The target is a transferase hexapeptide (six repeat-containing) protein from Paenibacillus.

Target sequence: MSESGTFIGNNNTIGHGAILHNCMIGNDNVIGMNAVVLDGTTIENENVIAAGSVITGNSKITNRQLVAGSPGQVKKELSGNSLWWVQESSKQYLKLVERYDNQYKYTSALKS

Starting nanobody, numbered sequentially rather than by an antibody scheme: EVQLVESGGGLVQAGGSLRLSCVASGIIVSSYLMAWYRQPPGNERDWVATIRGETTLYADSVKGRFTVSRDNAKNTLYLQMNSLEPEDTATYYCWDGNTQIWGQGTLVTVSS

The predicted pose of the binder on its target:
Amino acid sequence: MSESGTFIGNNNTIGHGAILHNCMIGNDNVIGMNAVVLDGTTIENENVIAAGSVITGNSKITNRQLVAGSPGQVKKELSGNSLWWVQESSKQYLKLVERYDNQYKYTSALKS
Amino acid sequence: EVQLVESGGGLVQAGGSLRLSCVASGIIVSSYLMAWYRQPPGNERDWVATIRGETTLYADSVKGRFTVSRDNAKNTLYLQMNSLEPEDTATYYCWDGNTQIWGQGTLVTVSS
Repeated sequence: MSESGTFIGNNNTIGHGAILHNCMIGNDNVIGMNAVVLDGTTIENENVIAAGSVITGNSKITNRQLVAGSPGQVKKELSGNSLWWVQESSKQYLKLVERYDNQYKYTSALKS
Repeated sequence: EVQLVESGGGLVQAGGSLRLSCVASGIIVSSYLMAWYRQPPGNERDWVATIRGETTLYADSVKGRFTVSRDNAKNTLYLQMNSLEPEDTATYYCWDGNTQIWGQGTLVTVSS
């Protein structure tokens, strides 16, 4: 559908096995291994989606939240050292961008 | 074929406002995931804002100051930039997520 597609901004860390389907993701997020993010969901910036979480469709996750579970729920706001981890994690996952280049067509610059 | 043409850039003093336009041909703006990016002098291209349907996302550095919108009758994507700061100086690009086409860019220079 020309109206849909997954958008992923810059400096995101996307864990192995994560499924991102027709969602919009901003910057500096950590998407845990085997997490699932479903249609219509927006994830803004500097969030952590815990490994194995299932973020149900049309969810709206703002900034600096820890989200976990199946279904995913906001557990707390990130601050201090937790926020530093989110900001630094994307440098560790440069190679995941290569897997998504042909499907998601994003141009994020990965800095390390 | 698909073309994106940005305009509205220029020189503006800090604290000022500009509205950028991206006129599209060969696609229907309302039906696509579209984004604004910017490339500061000597730096990499950074994500600014994305729109899909009625949903918008913003990079943290511009949230609250910039608004992405569109005018379906004119097949045009807009970026309203308020409270401009010198660090907003960049060439601004329109991007279409369906075709992965970039516009040519429009230069915004914010002086102190």

Nothing here was measured, and all structures and binding effects are computational predictions.

## Mutant 1: Y32N, R52Q

The binder's Tyr32 (CDR1) had no lasting contact, while Arg52 (CDR2) hydrogen-bonded to the backbone of target Gly5 and Asn22 and lay against Met24. Where Y32N and R52Q were made, predicted affinity was roughly preserved. Asn32 stayed idle, Gln52 kept only the Met24 contact, and the binder shifted. The contacts don't explain why losing those bonds cost so little. The starting design stayed.

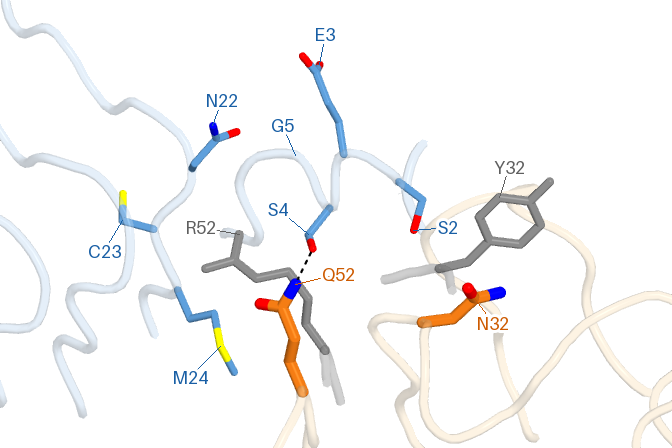
R52Q and Y32N near target Glu3, Gly5, Asn22 and Met24, with old side chains gray, new ones orange and target residues blue. In every panel, a dashed line is a polar contact in that particular model; the text follows the consensus of the predictions, so the two can differ.

## Mutant 2: T50R, A59W

In CDR2, Thr50 rested on the target's Phe7 and Met24, and Ala59 grazed its Asn27 and Asn45. When the binder took on T50R and A59W, its predicted engagement was impaired. No reliable pose emerged. Both replacements are much larger, and arginine brings charge to a greasy surface, so either may have fitted poorly.

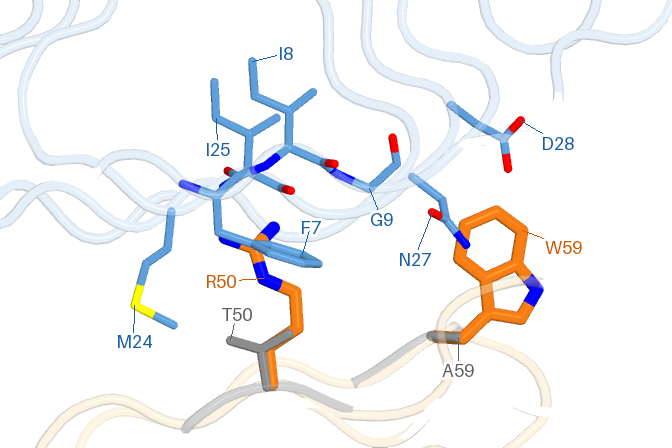
T50R and A59W, overlaid on the earlier pose, near target Phe7, Met24 and Asn27.

## Mutant 3: L57M, A59Y

Leu57 (CDR2) sat against target Met24, Ile25 and Glu44, with Ala59 at the edge of the contact. With L57M and A59Y in place, modelled binding fell, and the placement was uncertain. An aromatic ring at 59 may have crowded the interface, though exchanging branched leucine for flexible methionine could also have mattered.

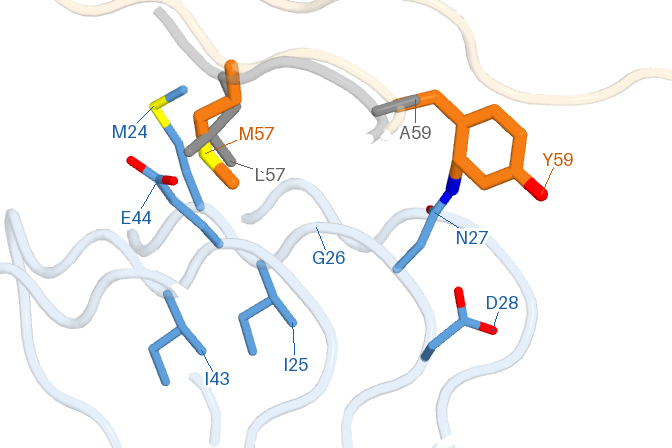
L57M and A59Y near target Met24, Ile25, Asn27 and Glu44.

## Mutant 4: L33M, L57P

Leu33 (CDR1) touched the target's Phe7, and Leu57 covered the neighboring patch around Met24. In the L33M/L57P variant, the computed hold was weaker, with no trustworthy arrangement of the chains. Proline lacks a backbone NH and may have distorted the strand leading into binder Tyr58, whose backbone bonded to target Asn45. Methionine's share was unknown.

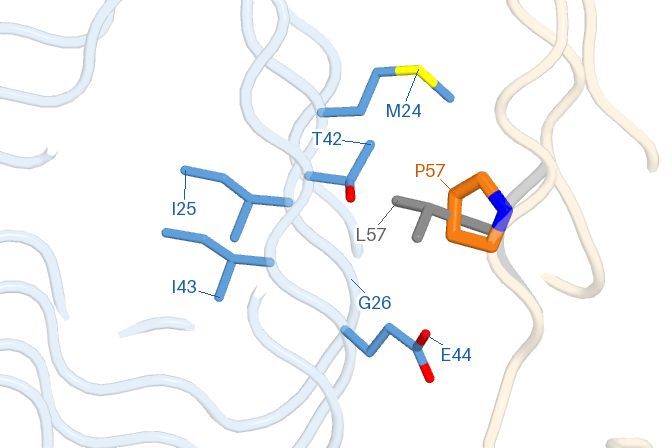
L57P, overlaid on the earlier pose, beside target Met24, Ile25 and Glu44.

## Mutant 5: Y32R, G97Y

Neither Tyr32 nor Gly97 (CDR3) touched the target consistently. The Y32R/G97Y variant, modelled in the complex, was seemingly a stronger binder. Tyr97 lay against target Gly5 and Thr6, Arg32 brushed Ser2, and the binder's Ser31 picked up target Glu3. A broad ring can lie close to a glycine's exposed backbone, which may have helped secure the target's N-terminal loop, although the mutations weren't separated. This became the best design so far.

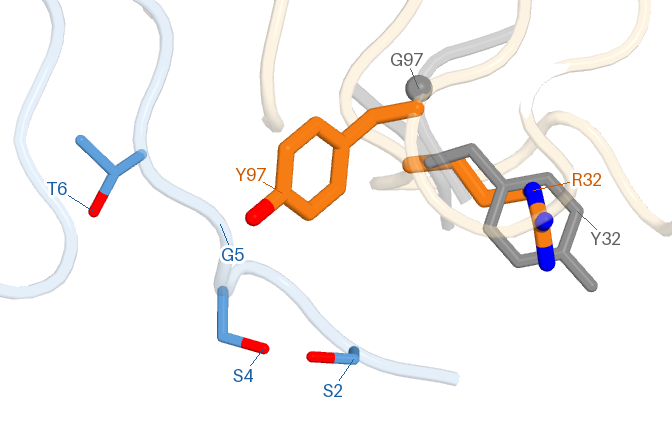
G97Y and Y32R near target Ser2, Ser4, Gly5 and Thr6.

## Mutant 6: R52Y, A59S

Arg52 now bonded to the backbone of target Glu3, Gly5 and Asn22 and also touched Ser4 and Met24, while Ala59 remained peripheral. One would expect the R52Y/A59S variant to bind far more weakly than the best design so far. Its pose was unresolved. A rigid tyrosine may have fitted badly where slender arginine reached between loops, but serine's effect couldn't be excluded.

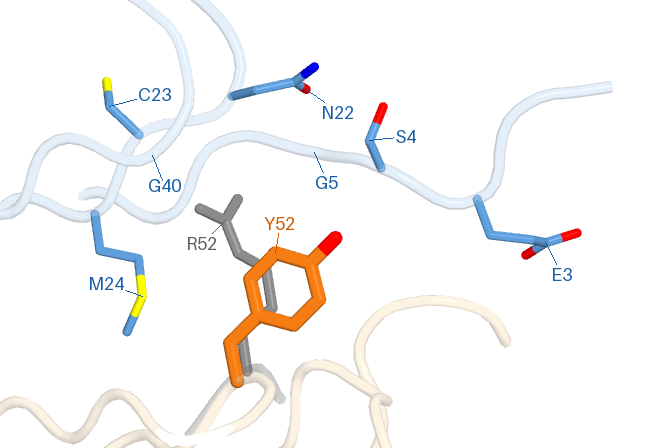
R52Y near target Glu3, Gly5, Asn22 and Met24.

## Mutant 7: I28R, G53P

Ile28 (CDR1) and Gly53 (CDR2) both lacked stable target contacts. Where I28R and G53P were made, predicted affinity dropped sharply and no dependable complex formed in the model. Lost contacts couldn't account for this. Proline may have bent the turn next to binder Arg52, or arginine may have unsettled CDR1.

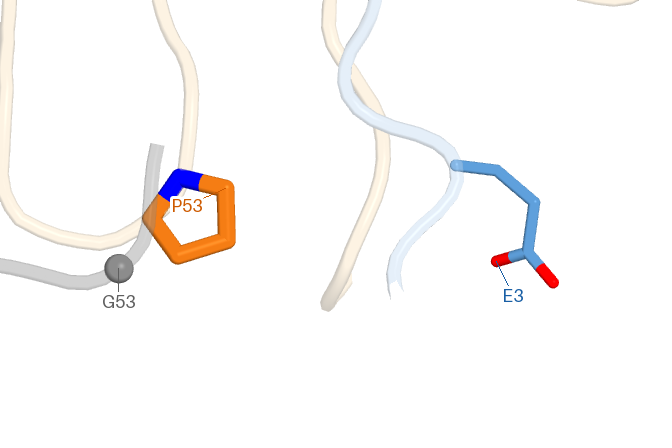
G53P near target Glu3.

## Mutant 8: R52K, T55Y

Arg52 held its backbone partners on the target, and Thr55 (CDR2) touched target Met24. Once the binder took on R52K and T55Y, its modelled engagement was impaired and its position became doubtful. Lysine keeps the charge but lacks arginine's flat, multi-donor head. That difference, or tyrosine's bulk, could have been responsible.

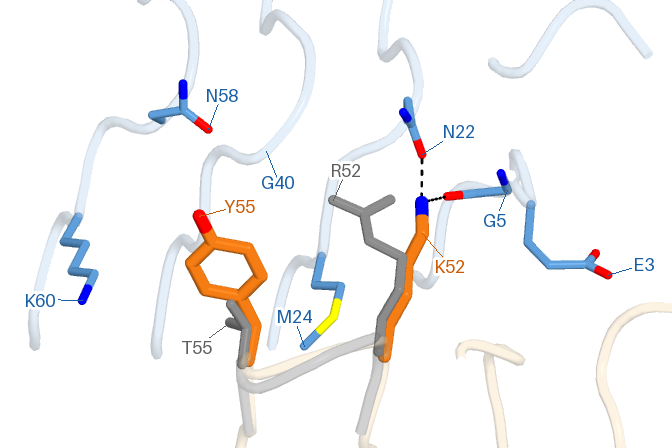
R52K and T55Y near target Gly5, Asn22, Met24 and Gly40.

## Mutant 9: T50V, L57K

Thr50 and Leu57 both leaned on the target's Met24, the former also reaching Phe7 and the latter Ile25 and Glu44. With T50V and L57K in place, predicted binding fell steeply, leaving no credible pose. Valine closely matches threonine in shape, so the likelier problem was lysine's charge on a largely hydrophobic patch, even with target Glu44 nearby.

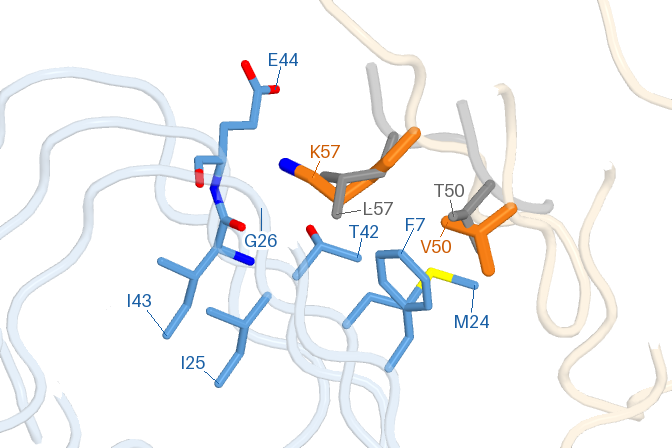
L57K and T50V near target Phe7, Met24, Ile25 and Glu44.

## Mutant 10: T55D, L57E

Thr55 and Leu57 shared the target's Met24, with Leu57 also against Glu44. In the T55D/L57E variant, the computed hold was much weaker, and the binder could not be placed reliably. Carboxylates are costly to bury, and Glu57 would probably also have been repelled by target Glu44.

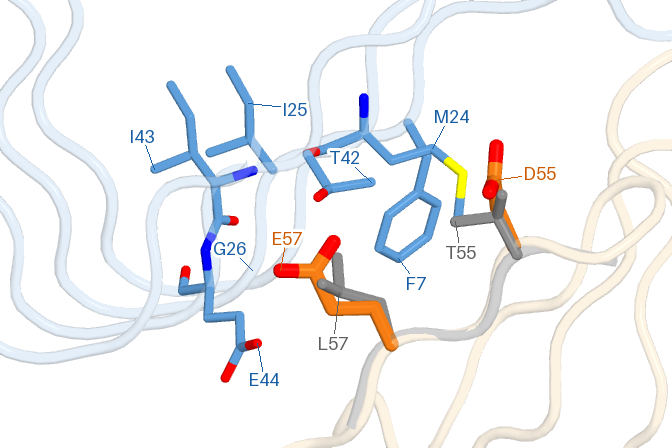
L57E and T55D, overlaid on the earlier pose, near target Met24, Thr42 and Glu44.

## Mutant 11: S31R, L33F

In CDR1, Ser31 touched target Glu3, while Leu33 lay against Gly5 and Phe7. Modelled with the target, the S31R/L33F variant was seemingly a weaker binder, without a well-defined pose. Phenylalanine may have been too bulky beside the target's Phe7, though this pair alone couldn't show which mutation mattered.

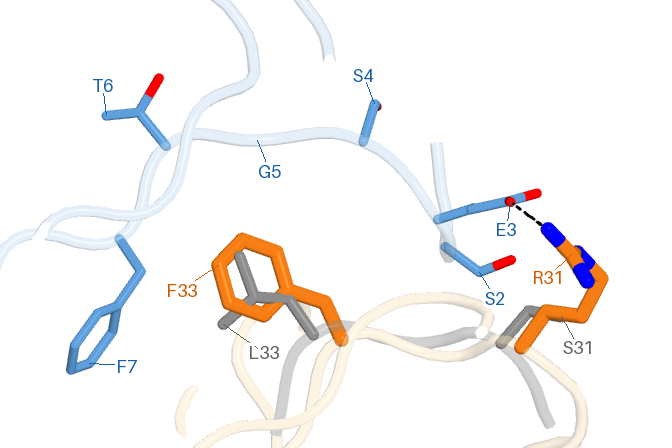
L33F and S31R near target Glu3, Gly5 and Phe7.

## Mutant 12: S31R, L57I

Ser31 again started against target Glu3, and Leu57 against Met24, Ile25 and Glu44. One would expect the S31R/L57I variant to bind far more tightly than the best design so far. Ile57 kept leucine's partners and added target Phe7 and Thr42, while Arg31 made a backbone-to-backbone hydrogen bond with Glu3.

Binder Tyr58 gained a backbone bond to target Glu44, and Thr55 reached Thr42. Binder Leu33 traded Gly5 for Met24, and Trp47 lost its bond to target Asn10. Beta-branched isoleucine favors an extended strand and may have seated CDR2 better, although its effect wasn't isolated. Both mutations were carried forward.

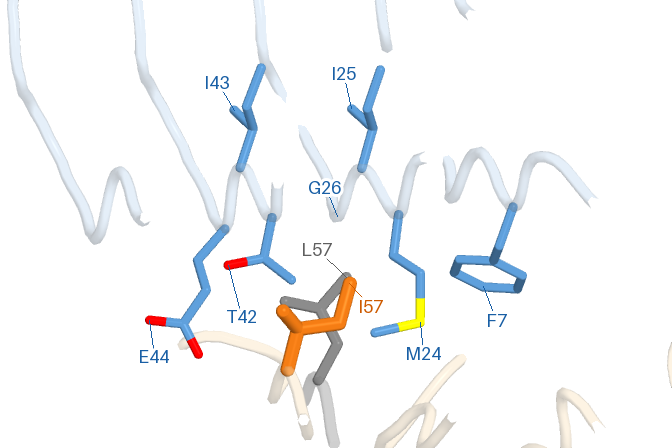
L57I among target Phe7, Met24, Ile25, Thr42 and Glu44.

## Mutant 13: T50V, T55Q

Thr50 touched the target's Phe7 and Met24, and Thr55 its Met24 and Thr42. Where T50V and T55Q were made, predicted affinity climbed. Val50 kept the same partners, plausibly suiting them better with a methyl in place of the hydroxyl. The longer Gln55 left Met24 and lay against Gly40 and Thr42.

In the framework, Asp46 and Trp47 gained hydrogen bonds to target Asn10 and Asn27, respectively, while binder Arg52 and Asp60 lost contact with target Met24 and Asn45. The pair was kept, and it reinforced the suspicion that lysine had been the trouble in mutant 9.

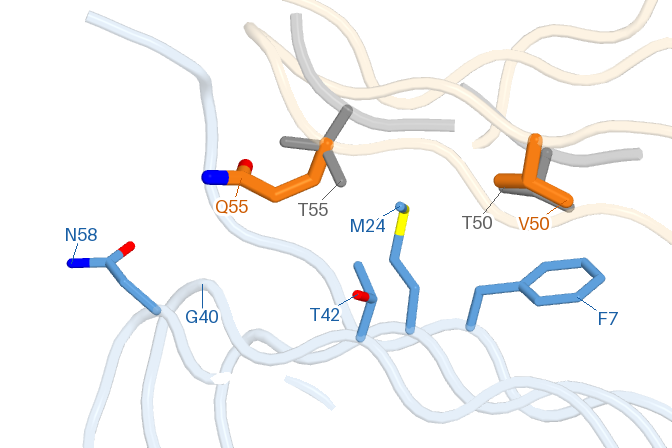
T55Q and T50V near target Phe7, Met24, Gly40 and Thr42.

## Mutant 14: Y58L, Y97N

Tyr58 (CDR2) made backbone bonds to target Glu44 and Asn45. Tyr97 covered target Gly5 and Thr6 and bonded to the Thr6 backbone. When the binder took on Y58L and Y97N, its predicted engagement was impaired. Leu58 kept only the Asn45 bond, Asn97 merely skimmed the loop, and binder Arg32 and Asn98 lost contacts with target Glu3. Despite small gains elsewhere, the N-terminal loop seemed less firmly held.

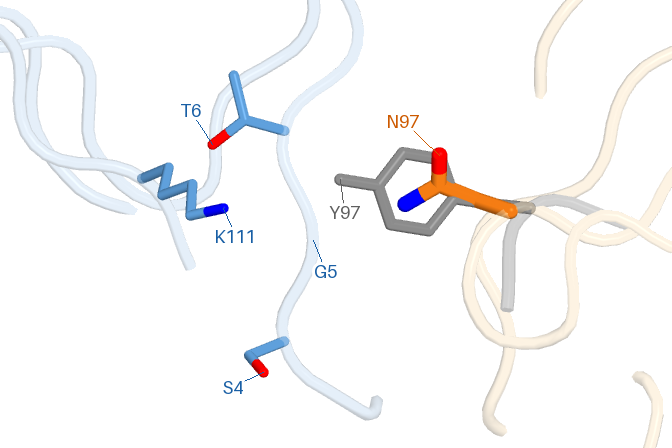
Y97N near target Ser4, Gly5 and Thr6.

## Mutant 15: G53R, Y58G

Gly53 now had a backbone bond to target Ser2, and Tyr58 had its bonds to Glu44 and Asn45. With G53R and Y58G in place, modelled binding fell. Gly58 preserved those bonds, but Arg53 found no lasting partner, and binder Arg32 lost its salt bridge to target Glu3. The turn may need glycine's freedom, consistent with mutant 7, though removing the ring at 58 could also have loosened CDR2.

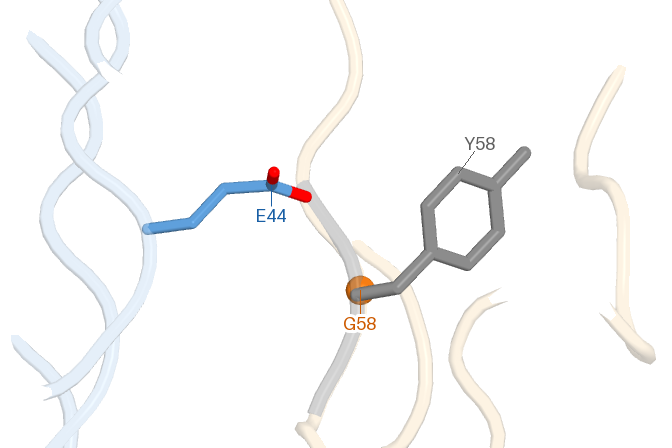
Y58G beside target Glu44.

## Mutant 16: T56S, Y58R

Thr56 (CDR2) only grazed target Met24, Thr42 and Glu44, next to the backbone bonds made by Tyr58. In the T56S/Y58R variant, the predicted hold was weaker. Ser56 kept the same light contacts, but Arg58 lost the Glu44 bond and formed no salt bridge there. Binder Gln55 and Lys63 also lost packing against target Gly40 and Glu44, respectively, suggesting a less snug strand.

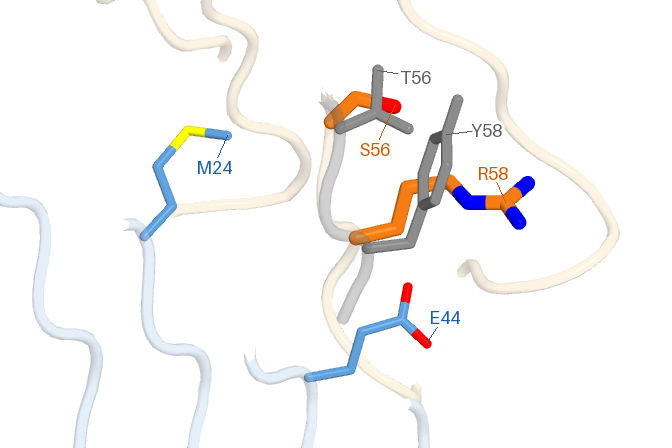
Y58R and T56S near target Met24 and Glu44.

## Mutant 17: T56I, I57L

Thr56 was marginal, whereas Ile57 spanned target Phe7, Met24, Ile25, Thr42 and Glu44. The T56I/I57L variant, modelled in the complex, was seemingly a weaker binder. Ile56 added little and Leu57 touched the same residues, yet binder Tyr58 lost its backbone bonds. Binder Asp60 gained target Asn45 but lost its salt bridge to Arg64. This fitted the idea that Ile57 aligned the strand, with T56I as a confounder.

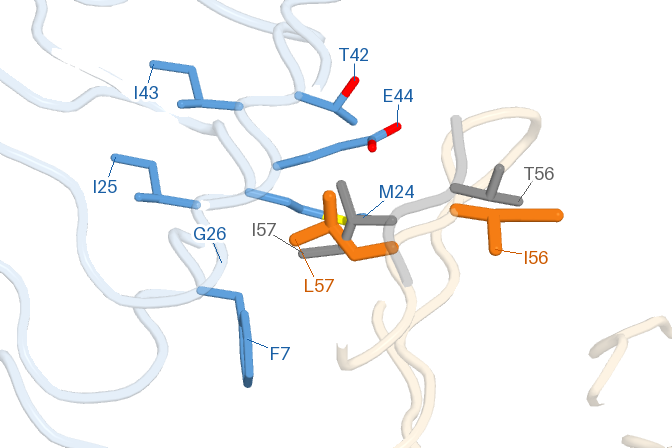
I57L and T56I near target Phe7, Met24, Thr42 and Glu44.

## Mutant 18: Y97G, Q100D

In CDR3, Tyr97 lay on target Gly5 and Thr6, while Gln100 had no regular contact. One would expect the Y97G/Q100D variant to bind more weakly than the best design so far. Neither new residue engaged the target, and binder Arg52 traded target Ser2 for Met24. Losing the ring was the simplest explanation, although added negative charge may have contributed.

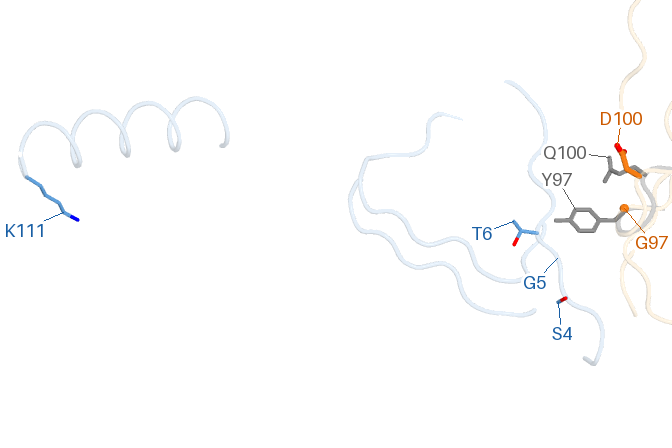
Y97G and Q100D near target Ser4, Gly5 and Thr6.

## Mutant 19: V50W, Y97L

Val50 sat against target Phe7 and Met24, and Tyr97 against Gly5 and Thr6. Where V50W and Y97L were made, predicted affinity plunged and the pose became unreliable. Tryptophan probably overfilled a space suited to threonine or valine, and leucine could supply neither tyrosine's flat face nor its hydroxyl.

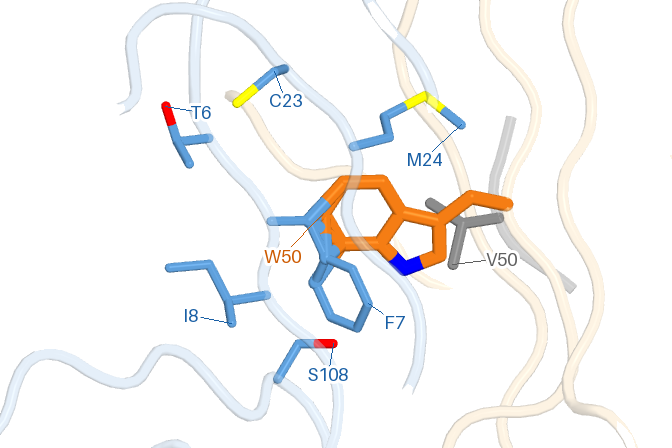
V50W near target Thr6, Phe7 and Met24.

## The resulting design

The best overall was mutant 13, carrying S31R, Y32R, T50V, T55Q, L57I and G97Y. It was predicted to bind far better than the starting nanobody, with a confidently modelled interface.

Final sequence: EVQLVESGGGLVQAGGSLRLSCVASGIIVSRRLMAWYRQPPGNERDWVAVIRGEQTIYADSVKGRFTVSRDNAKNTLYLQMNSLEPEDTATYYCWDYNTQIWGQGTLVTVSS

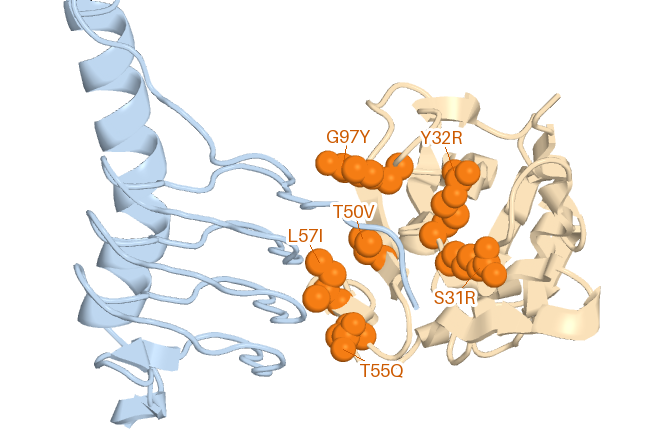
The final complex, with the target pale blue, the binder pale orange and side chains that differ from the start as orange spheres.

## What this target wants

Mutations always came in pairs, so individual preferences are inferences. The predictions favor covering the target's Phe7 and Met24 with compact hydrophobic side chains: binder Leu33, Val50 and Ile57, with Trp47 and Trp95 also against Phe7. Gln55 suits the more polar rim at target Gly40 and Thr42.

On one side, they favor holding the target's N-terminal loop with Tyr97 over Gly5 and Thr6, Arg32 paired with Glu3, and backbone bonds from Arg31 and Gly53. Arg52 links that loop to target Asn22, although glutamine was tolerated early on. On the other side, they favor retaining Tyr58's backbone bonds to target Glu44 and Asn45, and the salt bridges from binder Asp60 and Lys63 to target Arg64 and Glu44, respectively.

The predictions argue against charge or proline at binder position 57, bulky residues at 33, 50 or 59, and replacing Gly53, Tyr58 or Tyr97.